# Redesigning a minibinder against a YdhG-like domain-containing protein

Target, YdhG-like domain-containing protein: MSSTFLTVDEYIDSLSGKAKANATIVRKIIKESAPDAEEGIFYNMPGYKLNGPLVYFASYEKHIGFYPTPSGIETFKRELAIYKSAKGSVQFPLSKPMPLKLISKIVKFRVKDNLRLRVSPS

Starting binder, a 65-residue minibinder: MMTLDEIERRLAADPDLAESYDLILDLEERRSAGEFGPEDAARARRIFAALKERVKELEEERRRR

Co-folded model of the target and the binder:
Amino acid sequence: MSSTFLTVDEYIDSLSGKAKANATIVRKIIKESAPDAEEGIFYNMPGYKLNGPLVYFASYEKHIGFYPTPSGIETFKRELAIYKSAKGSVQFPLSKPMPLKLISKIVKFRVKDNLRLRVSPS
Amino acid sequence: MMTLDEIERRLAADPDLAESYDLILDLEERRSAGEFGPEDAARARRIFAALKERVKELEEERRRR
Repeated sequence: MSSTFLTVDEYIDSLSGKAKANATIVRKIIKESAPDAEEGIFYNMPGYKLNGPLVYFASYEKHIGFYPTPSGIETFKRELAIYKSAKGSVQFPLSKPMPLKLISKIVKFRVKDNLRLRVSPS
Repeated sequence: MMTLDEIERRLAADPDLAESYDLILDLEERRSAGEFGPEDAARARRIFAALKERVKELEEERRRR
């Protein structure tokens, strides 16, 4: 059996404790911030598409990994400075509250950025 | 922005799951933006396949209890 999950519900159901609670809240905020995005499992993790890749997240032992792509990381670099981050990802420790307002702002930016590419003025 | 050389180098260093996700999603974003011309398309496709295999291996390891 090589596949882990078919749906985000299954993914979250496989978690427990703080990981499950935080993944549930992160999922909720993403869906509220991007209501038109397609939710699914991509590369064995929860992900969202709206006119292309939008955001992804994954649960790890001690953090939620949030993947808003490099443009999301760069645009919010100042607000993300307190977290451990990489070029296209940021780590939100399970030991601290999820930064829901910041996640919402990043997701809404990604929605605008993806839709801009569709409706770019010529 | 990581070059394909940089991505291959990081893949060869046996990245953990988080690093592997960083690499595959960077590659996916660049592919979706049309950044690979004909000369890089085949190479990018091979790197993509190798990253998908790495992620699969690491996910299977995480799930083994």

All structures here are models, and every verdict on binding is a prediction drawn from a computed score of the modelled interface, not a laboratory measurement.

## A18E

The first round makes one mutation to the starting binder, A18E, on helix 2. The modelled interface improves, and E18 is carried forward. The starting binder has no reliably modelled position on the target, so A18 cannot be assigned any dependable contacts. With glutamate in place, the side chain lies against the target's Y60 and Q91 and hydrogen-bonds to H63 and Q91. Alanine's small methyl group could offer none of that polar bonding. The likely gain is a longer side chain that can both cover the surface and satisfy polar groups on it.

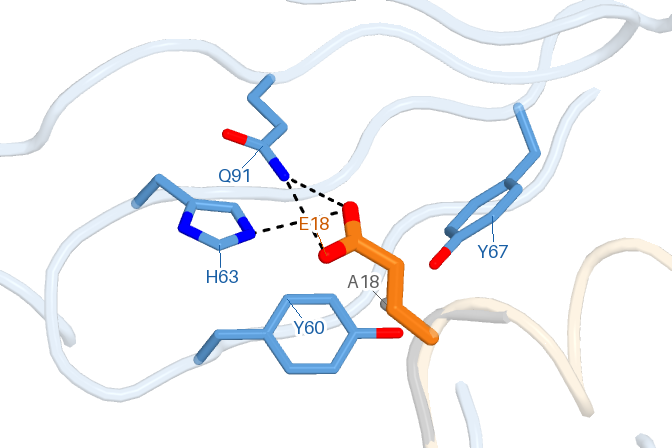
Close-up of A18E, with the old side chain in gray, the new one in orange and target residues Y60, H63, Y67 and Q91 in blue. Only one of the repeated predictions is pictured each time, with dashes for its possible hydrogen bonds; the discussion ignores those that don't recur across predictions.

## D26L

D26L, also on helix 2, is tested next on the design carrying E18. Again the modelled interface improves, and L26 joins the best design so far. Before the change, D26 forms a salt bridge with the target's K87. Leucine gives up that charge pairing but rests against both P70 and the K87 side chain. The trade probably pays because P70 is nonpolar and the carbon-rich part of a lysine side chain can also take hydrophobic contact.

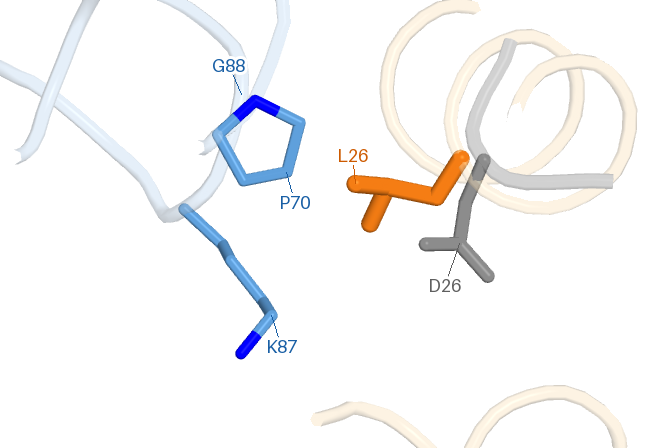
Close-up of D26L beside target residues P70, K87 and G88.

## M1S and E29Y

Two mutations arrive together in this round: M1S at the binder's N-terminal loop and E29Y on helix 2. The modelled interface improves once more, and both are kept. Residue 1 makes only a marginal contact with the target's K87, whether it is methionine or serine. Position 29 changes much more. E29 touches T69 alone, while Y29 spreads across P53, Y56, T69 and P70. Nearby, the binder's R31 gains a hydrogen bond to the target's Y43. The broad aromatic ring plausibly suits this patch of prolines and a tyrosine, though the round does not separate the two mutations.

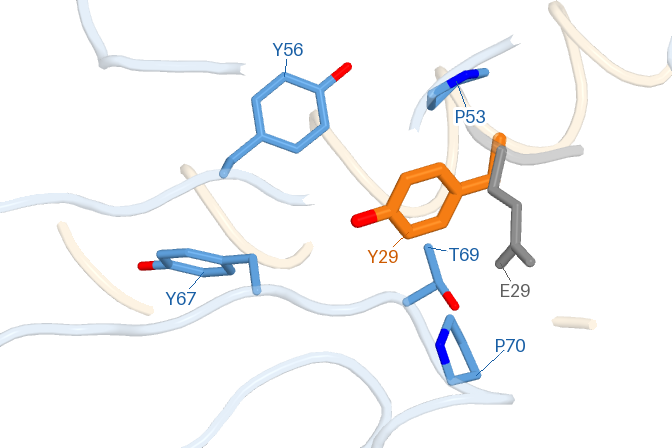
Close-up of E29Y beside target residues P53, Y56, Y67, T69 and P70.

## L17F

The mutation L17F sits near the start of helix 2. With it, the modelled interface deteriorates sharply, so L17 stays. In the best design so far, L17 packs against the target's Y60; phenylalanine keeps only a marginal contact there. The binder's E28 picks up contact with P53, which does not make up for the change. One reading is that the bulkier, more rigid ring is harder to accommodate beside Y60 than leucine's compact side chain.

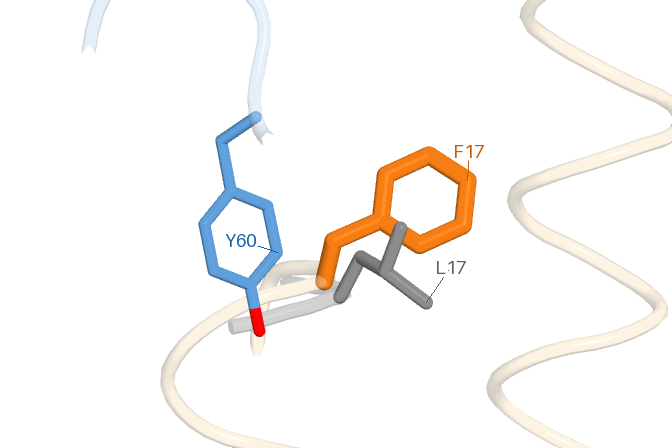
Close-up of L17F beside target residue Y60.

## L25Y

L25Y replaces a leucine on helix 2 that touches four target residues: Y43, M45, Y56 and Y67. The modelled interface deteriorates sharply, and the mutation is dropped. Y25 still meets Y56 and Y67, and it adds contact with T69 along with a hydrogen bond to that residue's backbone. It loses Y43 and M45, however. The new polar bond evidently does not compensate, perhaps because tyrosine is too large for the space that leucine fills.

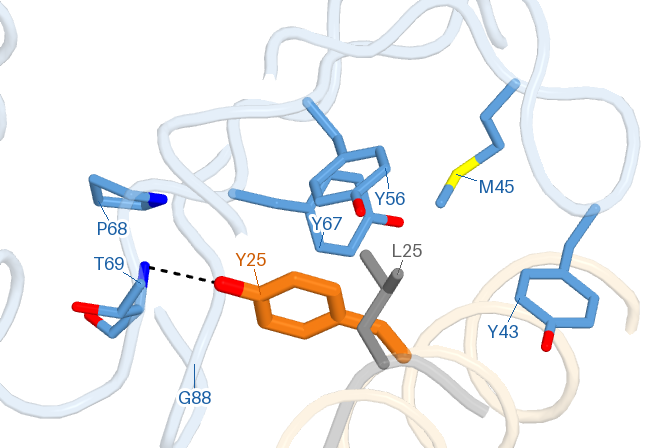
Close-up of L25Y beside target residues Y43, M45, Y56, Y67, P68, T69 and G88.

## E18D and L25A

This round shortens two helix 2 side chains at once, with E18D and L25A. The result is a sharp deterioration of the modelled interface, and the best design so far is unchanged. Beforehand, E18 contacts Y60, H63 and Q91, with hydrogen bonds to the latter two, while L25 covers Y43, M45, Y56 and Y67. The variant has no dependable placement on the target, so none of these contacts can be counted as surviving. Aspartate keeps the negative charge but has less reach, and alanine removes most of leucine's hydrophobic surface. Either loss could matter, and the paired test cannot apportion the damage.

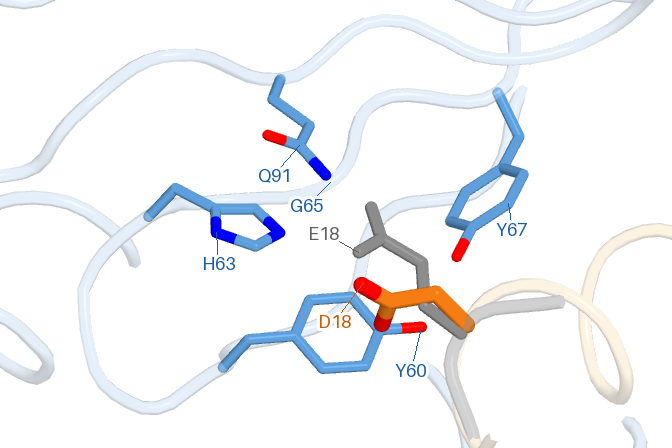
Close-up of E18D, with the variant laid onto the earlier design's pose, beside target residues Y60, H63, G65, Y67 and Q91.

## Y21R

Y21R puts a positive charge in the middle of helix 2's target-facing side. The modelled interface deteriorates sharply, and Y21 is retained. The original tyrosine packs among the target's Y43, M45, Y60 and Y67, a group made up of three aromatic residues and a methionine. With arginine, the model no longer places the binder reliably. A likely reason is that a charged, flexible side chain is a poor replacement for an aromatic ring in such a setting.

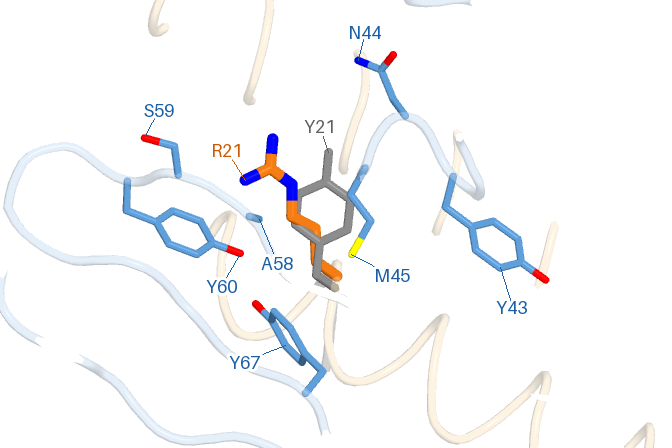
Close-up of Y21R, with the variant laid onto the earlier design's pose, beside target residues Y43, N44, M45, A58, S59, Y60 and Y67.

## Y29Q and R63L

Y29Q on helix 2 is paired with R63L near the end of helix 3. Together they make the modelled interface deteriorate, though less severely than in the preceding round, and neither is adopted. Q29 keeps contact with T69 but loses P53, Y56 and P70. At the other site, R63 packs on the target's M1 and S2, whereas L63 has only faint contact with M1 and F5. Glutamine lacks the aromatic surface that tyrosine presents to the proline-containing patch, which may explain part of the decline. The share due to R63L remains unknown.

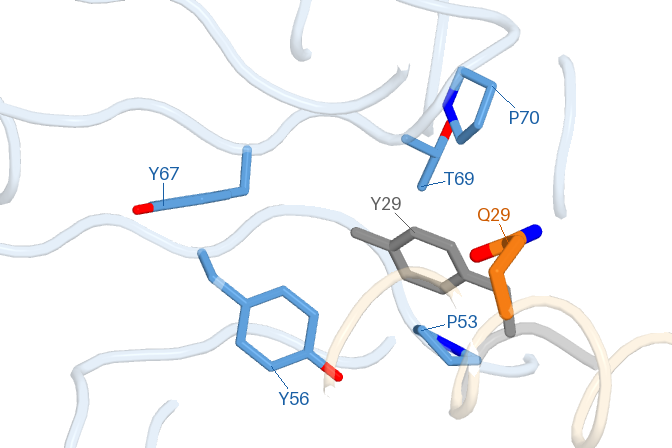
Close-up of Y29Q beside target residues P53, Y56, Y67, T69 and P70.

## I24K and L25Y

Here L25Y returns, now accompanied by its neighbor I24K. The modelled interface deteriorates sharply, and the best design so far keeps both original residues. I24 normally rests on the target's Y43, and L25 on Y43, M45, Y56 and Y67. No trustworthy placement remains after the double change. L25Y is already strongly unfavorable by itself, so this round says little about lysine at position 24, although exchanging a hydrophobic side chain for a charged one beside Y43 could plausibly add to the problem.

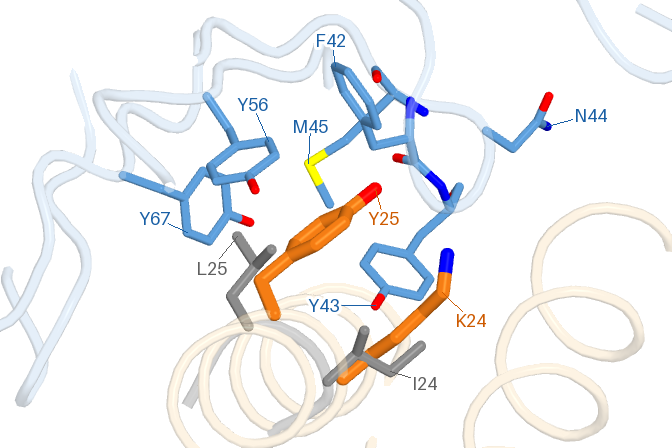
Close-up of L25Y and I24K, with the variant laid onto the earlier design's pose, beside target residues F42, Y43, N44, M45, Y56 and Y67.

## L26D

L26D restores the starting residue at position 26, now in the company of E18 and Y29. The modelled interface deteriorates, and L26 remains in place. Aspartate recovers the salt bridge with the target's K87 but gives up leucine's contact with P70. The neighboring Y29 loses its own contact with P70 as well. This agrees with the earlier D26L result: at this position, hydrophobic cover appears to be worth more than a single charge pair.

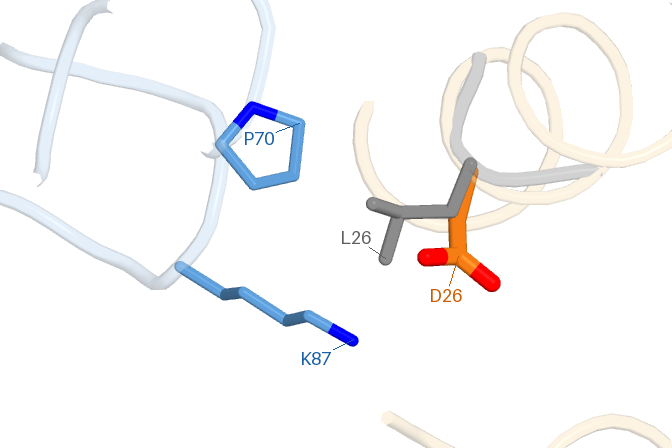
Close-up of L26D beside target residues P70 and K87.

## G34E

G34E changes the loop between helices 2 and 3. The modelled interface deteriorates, and the glycine is kept. Neither G34 nor E34 has a lasting contact with the target, so any effect must be indirect. Elsewhere, E28 gains contact with P53 while Y29 loses P70. Glycine allows backbone shapes that other residues disfavor, so the substitution may disturb the loop, but the contacts alone do not settle the cause.

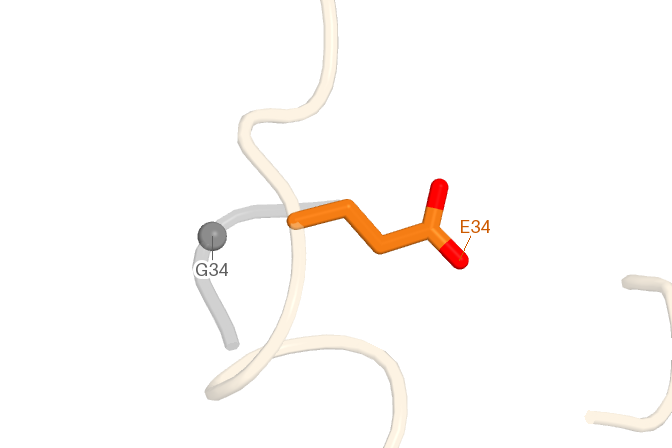
Close-up of G34E, with the old binder laid onto the new pose and no target residue close enough to be drawn.

## I24Y and R63V

I24Y on helix 2 and R63V on helix 3 are introduced together. The modelled interface deteriorates sharply, and both are rejected. Y24 still contacts the target's Y43, just as I24 does, but its neighbors suffer: L25 loses its contact with Y43, and E28 loses both its packing and its hydrogen bond there. Meanwhile, R63's contacts with M1 and S2 give way to a slight one between V63 and S3. The larger tyrosine may crowd the other side chains that share Y43, although the effect of R63V cannot be separated out.

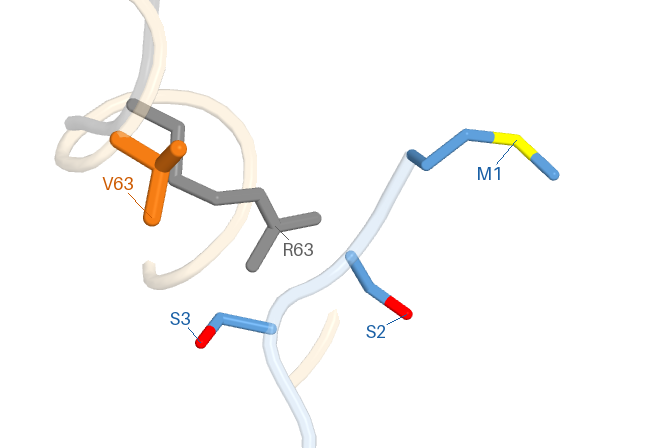
Close-up of R63V beside target residues M1, S2 and S3.

## L26R

A third side chain is examined at position 26 with L26R. The modelled interface deteriorates sharply, and leucine holds its place. Its contacts with P70 and K87 have no reliable counterpart in the variant, whose position on the target is uncertain. Arginine and K87 are both positively charged, so repulsion is a reasonable explanation, alongside the loss of a compact hydrophobic group.

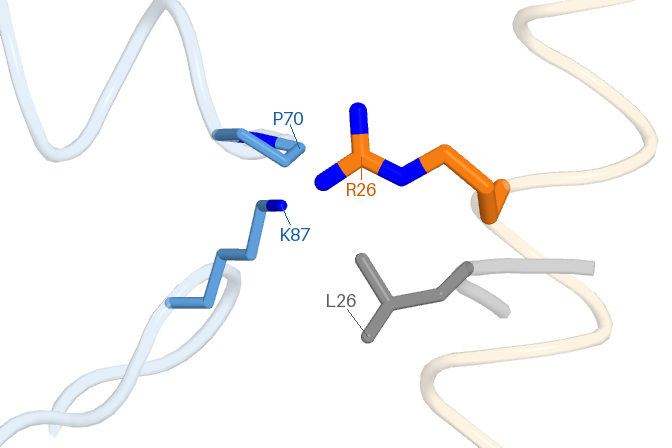
Close-up of L26R, with the variant laid onto the earlier design's pose, beside target residues P70 and K87.

## S32I

S32I enlarges a small polar residue near the end of helix 2. The modelled interface deteriorates sharply, so S32 stays. Both serine and isoleucine contact the target's P53, which means the local contact does not account for the result. The changes lie elsewhere: R31 loses its hydrogen bond to Y43, and Y21 exchanges its contact with Y43 for one with A58 and a hydrogen bond to the backbone of N44. The added bulk may shift how the helix sits.

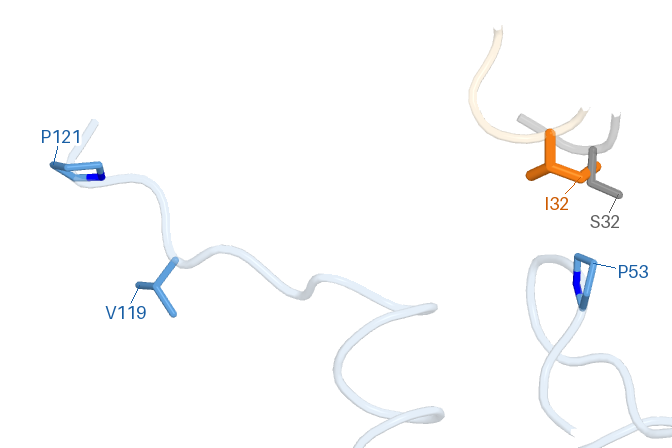
Close-up of S32I beside target residues P53, V119 and P121.

## E28R

E28R reverses the charge at a helix 2 position that both packs on and hydrogen-bonds to the target's Y43. The modelled interface deteriorates sharply, and E28 is retained. With arginine there, the binder has no dependable modelled placement, and the Y43 contacts cannot be relied on. The larger side chain and its opposite charge appear poorly suited to this spot, though the model does not show which property matters more.

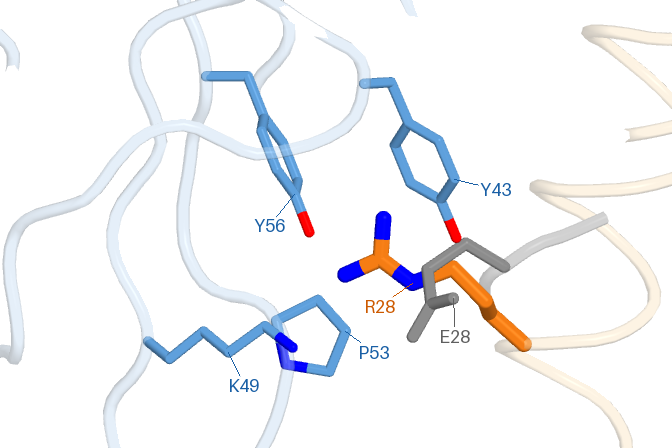
Close-up of E28R, with the variant laid onto the earlier design's pose, beside target residues Y43, K49, P53 and Y56.

## E18M

E18M exchanges a charged side chain for a hydrophobic one of similar length. The modelled interface is essentially unchanged, and E18 is kept in the best design so far. Methionine loses the hydrogen bonds to H63 and Q91 but still covers Y60, H63 and Q91, and it adds Y67. That extra nonpolar contact may offset the missing polar bonds. Negative charge therefore does not seem essential at this position.

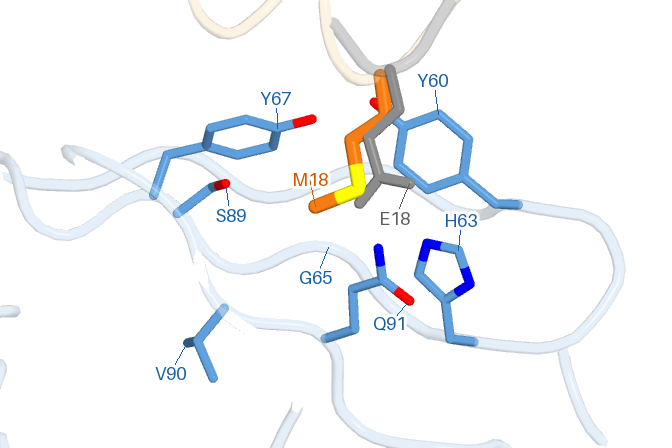
Close-up of E18M beside target residues Y60, H63, G65, Y67, S89, V90 and Q91.

## E18F

With E18F, the same position receives an aromatic ring. The modelled interface deteriorates sharply, and glutamate remains. F18 reaches a wide set of target residues, Y60, G65, Y67, S89, V90 and Q91, and its backbone hydrogen-bonds to Y67. D22 also gains contact with S89 and a hydrogen bond to the backbone of G88. Yet H63 is lost, and Y29 no longer touches P53 or P70. More local contact is not a better interface here; the rigid, bulky ring may be accommodated only at the expense of contacts farther along the helix.

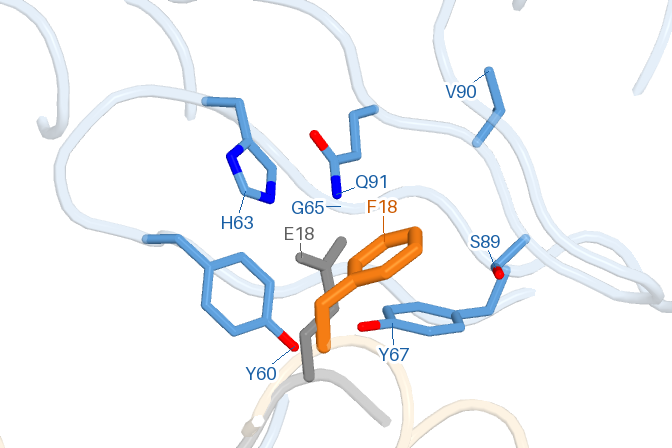
Close-up of E18F beside target residues Y60, H63, G65, Y67, S89, V90 and Q91.

## V55I

V55I adds a single carbon to a hydrophobic side chain on helix 3. The modelled interface improves, and I55 enters the best design so far. V55 has no lasting contact with the target, while I55 just reaches Y43. The slightly larger side chain may help at the edge of that tyrosine, but so faint a contact leaves much of the improvement unexplained.

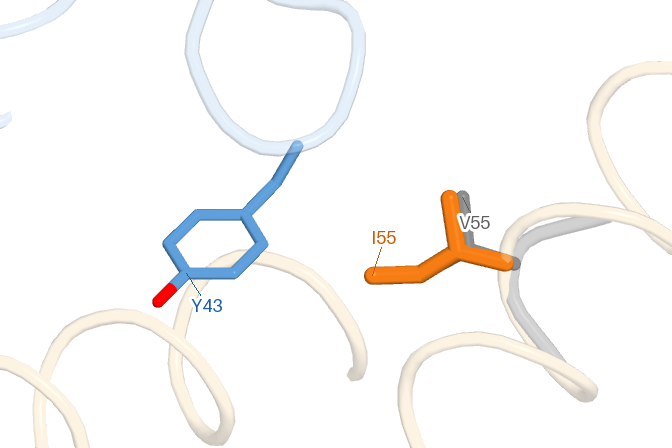
Close-up of V55I beside target residue Y43.

## K56P and E59A

K56P and E59A alter helix 3 together, on the design that now contains I55. The modelled interface deteriorates, and neither is carried forward. Direct contacts are slight throughout: position 56 moves from S2 to S3, and position 59 stays near N44. Larger changes appear on helix 2, where E18 loses its packing on Q91, E28 its packing on Y43, and R31 its hydrogen bond to Y43. Y21 gains hydrogen bonds to the backbones of Y43 and N44. Proline tends to disrupt helices, so K56P may disturb the binder's shape, but E59A is not tested separately.

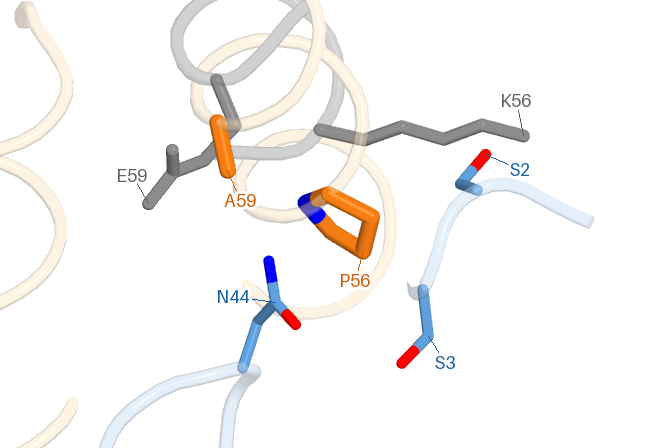
Close-up of K56P and E59A beside target residues S2, S3 and N44.

## The best design overall

The best design overall is the one reached with V55I. It carries M1S, A18E, D26L, E29Y and V55I, and its modelled interface is far better than that of the starting binder.

Final binder: SMTLDEIERRLAADPDLEESYDLILLLEYRRSAGEFGPEDAARARRIFAALKERIKELEEERRRR

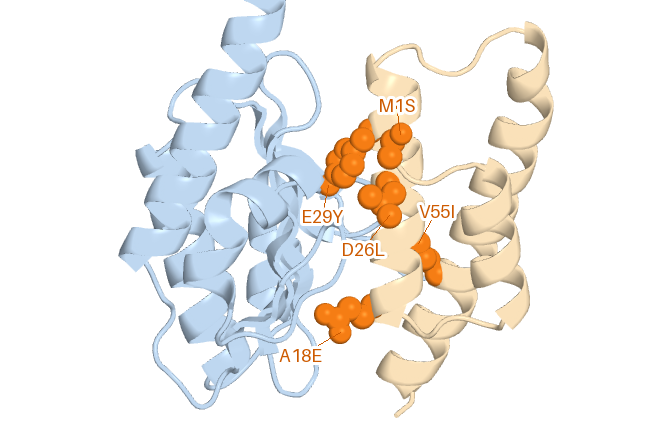
The whole final complex, with the target in pale blue, the binder in pale orange and the side chains that differ from the start shown as orange spheres.

## What this target wants from a binder

The predictions favor a binder whose helix 2 lays a mainly hydrophobic face, edged with selected polar groups, across the target's tyrosines. Y43 is the busiest meeting point, touched by Y21, I24, L25 and E28 and hydrogen-bonded by E28 and R31. At position 25, leucine is favored over tyrosine; alanine also fares badly, but only alongside E18D. Y21 should stay aromatic rather than become arginine. L17 is preferred to phenylalanine beside Y60.

Position 18 favors a long, flexible side chain: glutamate and methionine are predicted to serve about equally well, while phenylalanine is not tolerated. Position 26 calls for leucine near P70 and K87, with aspartate weaker and arginine much worse. Tyrosine at 29 looks well matched to P53, Y56, T69 and P70, though every test there includes a second mutation.

The predictions also advise against reversing the charge of E28, enlarging S32 or replacing G34 in the loop. On helix 3, isoleucine at 55 is favored, while the paired changes leave the separate roles of K56, E59 and R63 open. The broader lesson is to match size and shape before adding contacts: several variants gain a new bond or touch a new residue, yet their modelled interfaces deteriorate as contacts elsewhere are lost.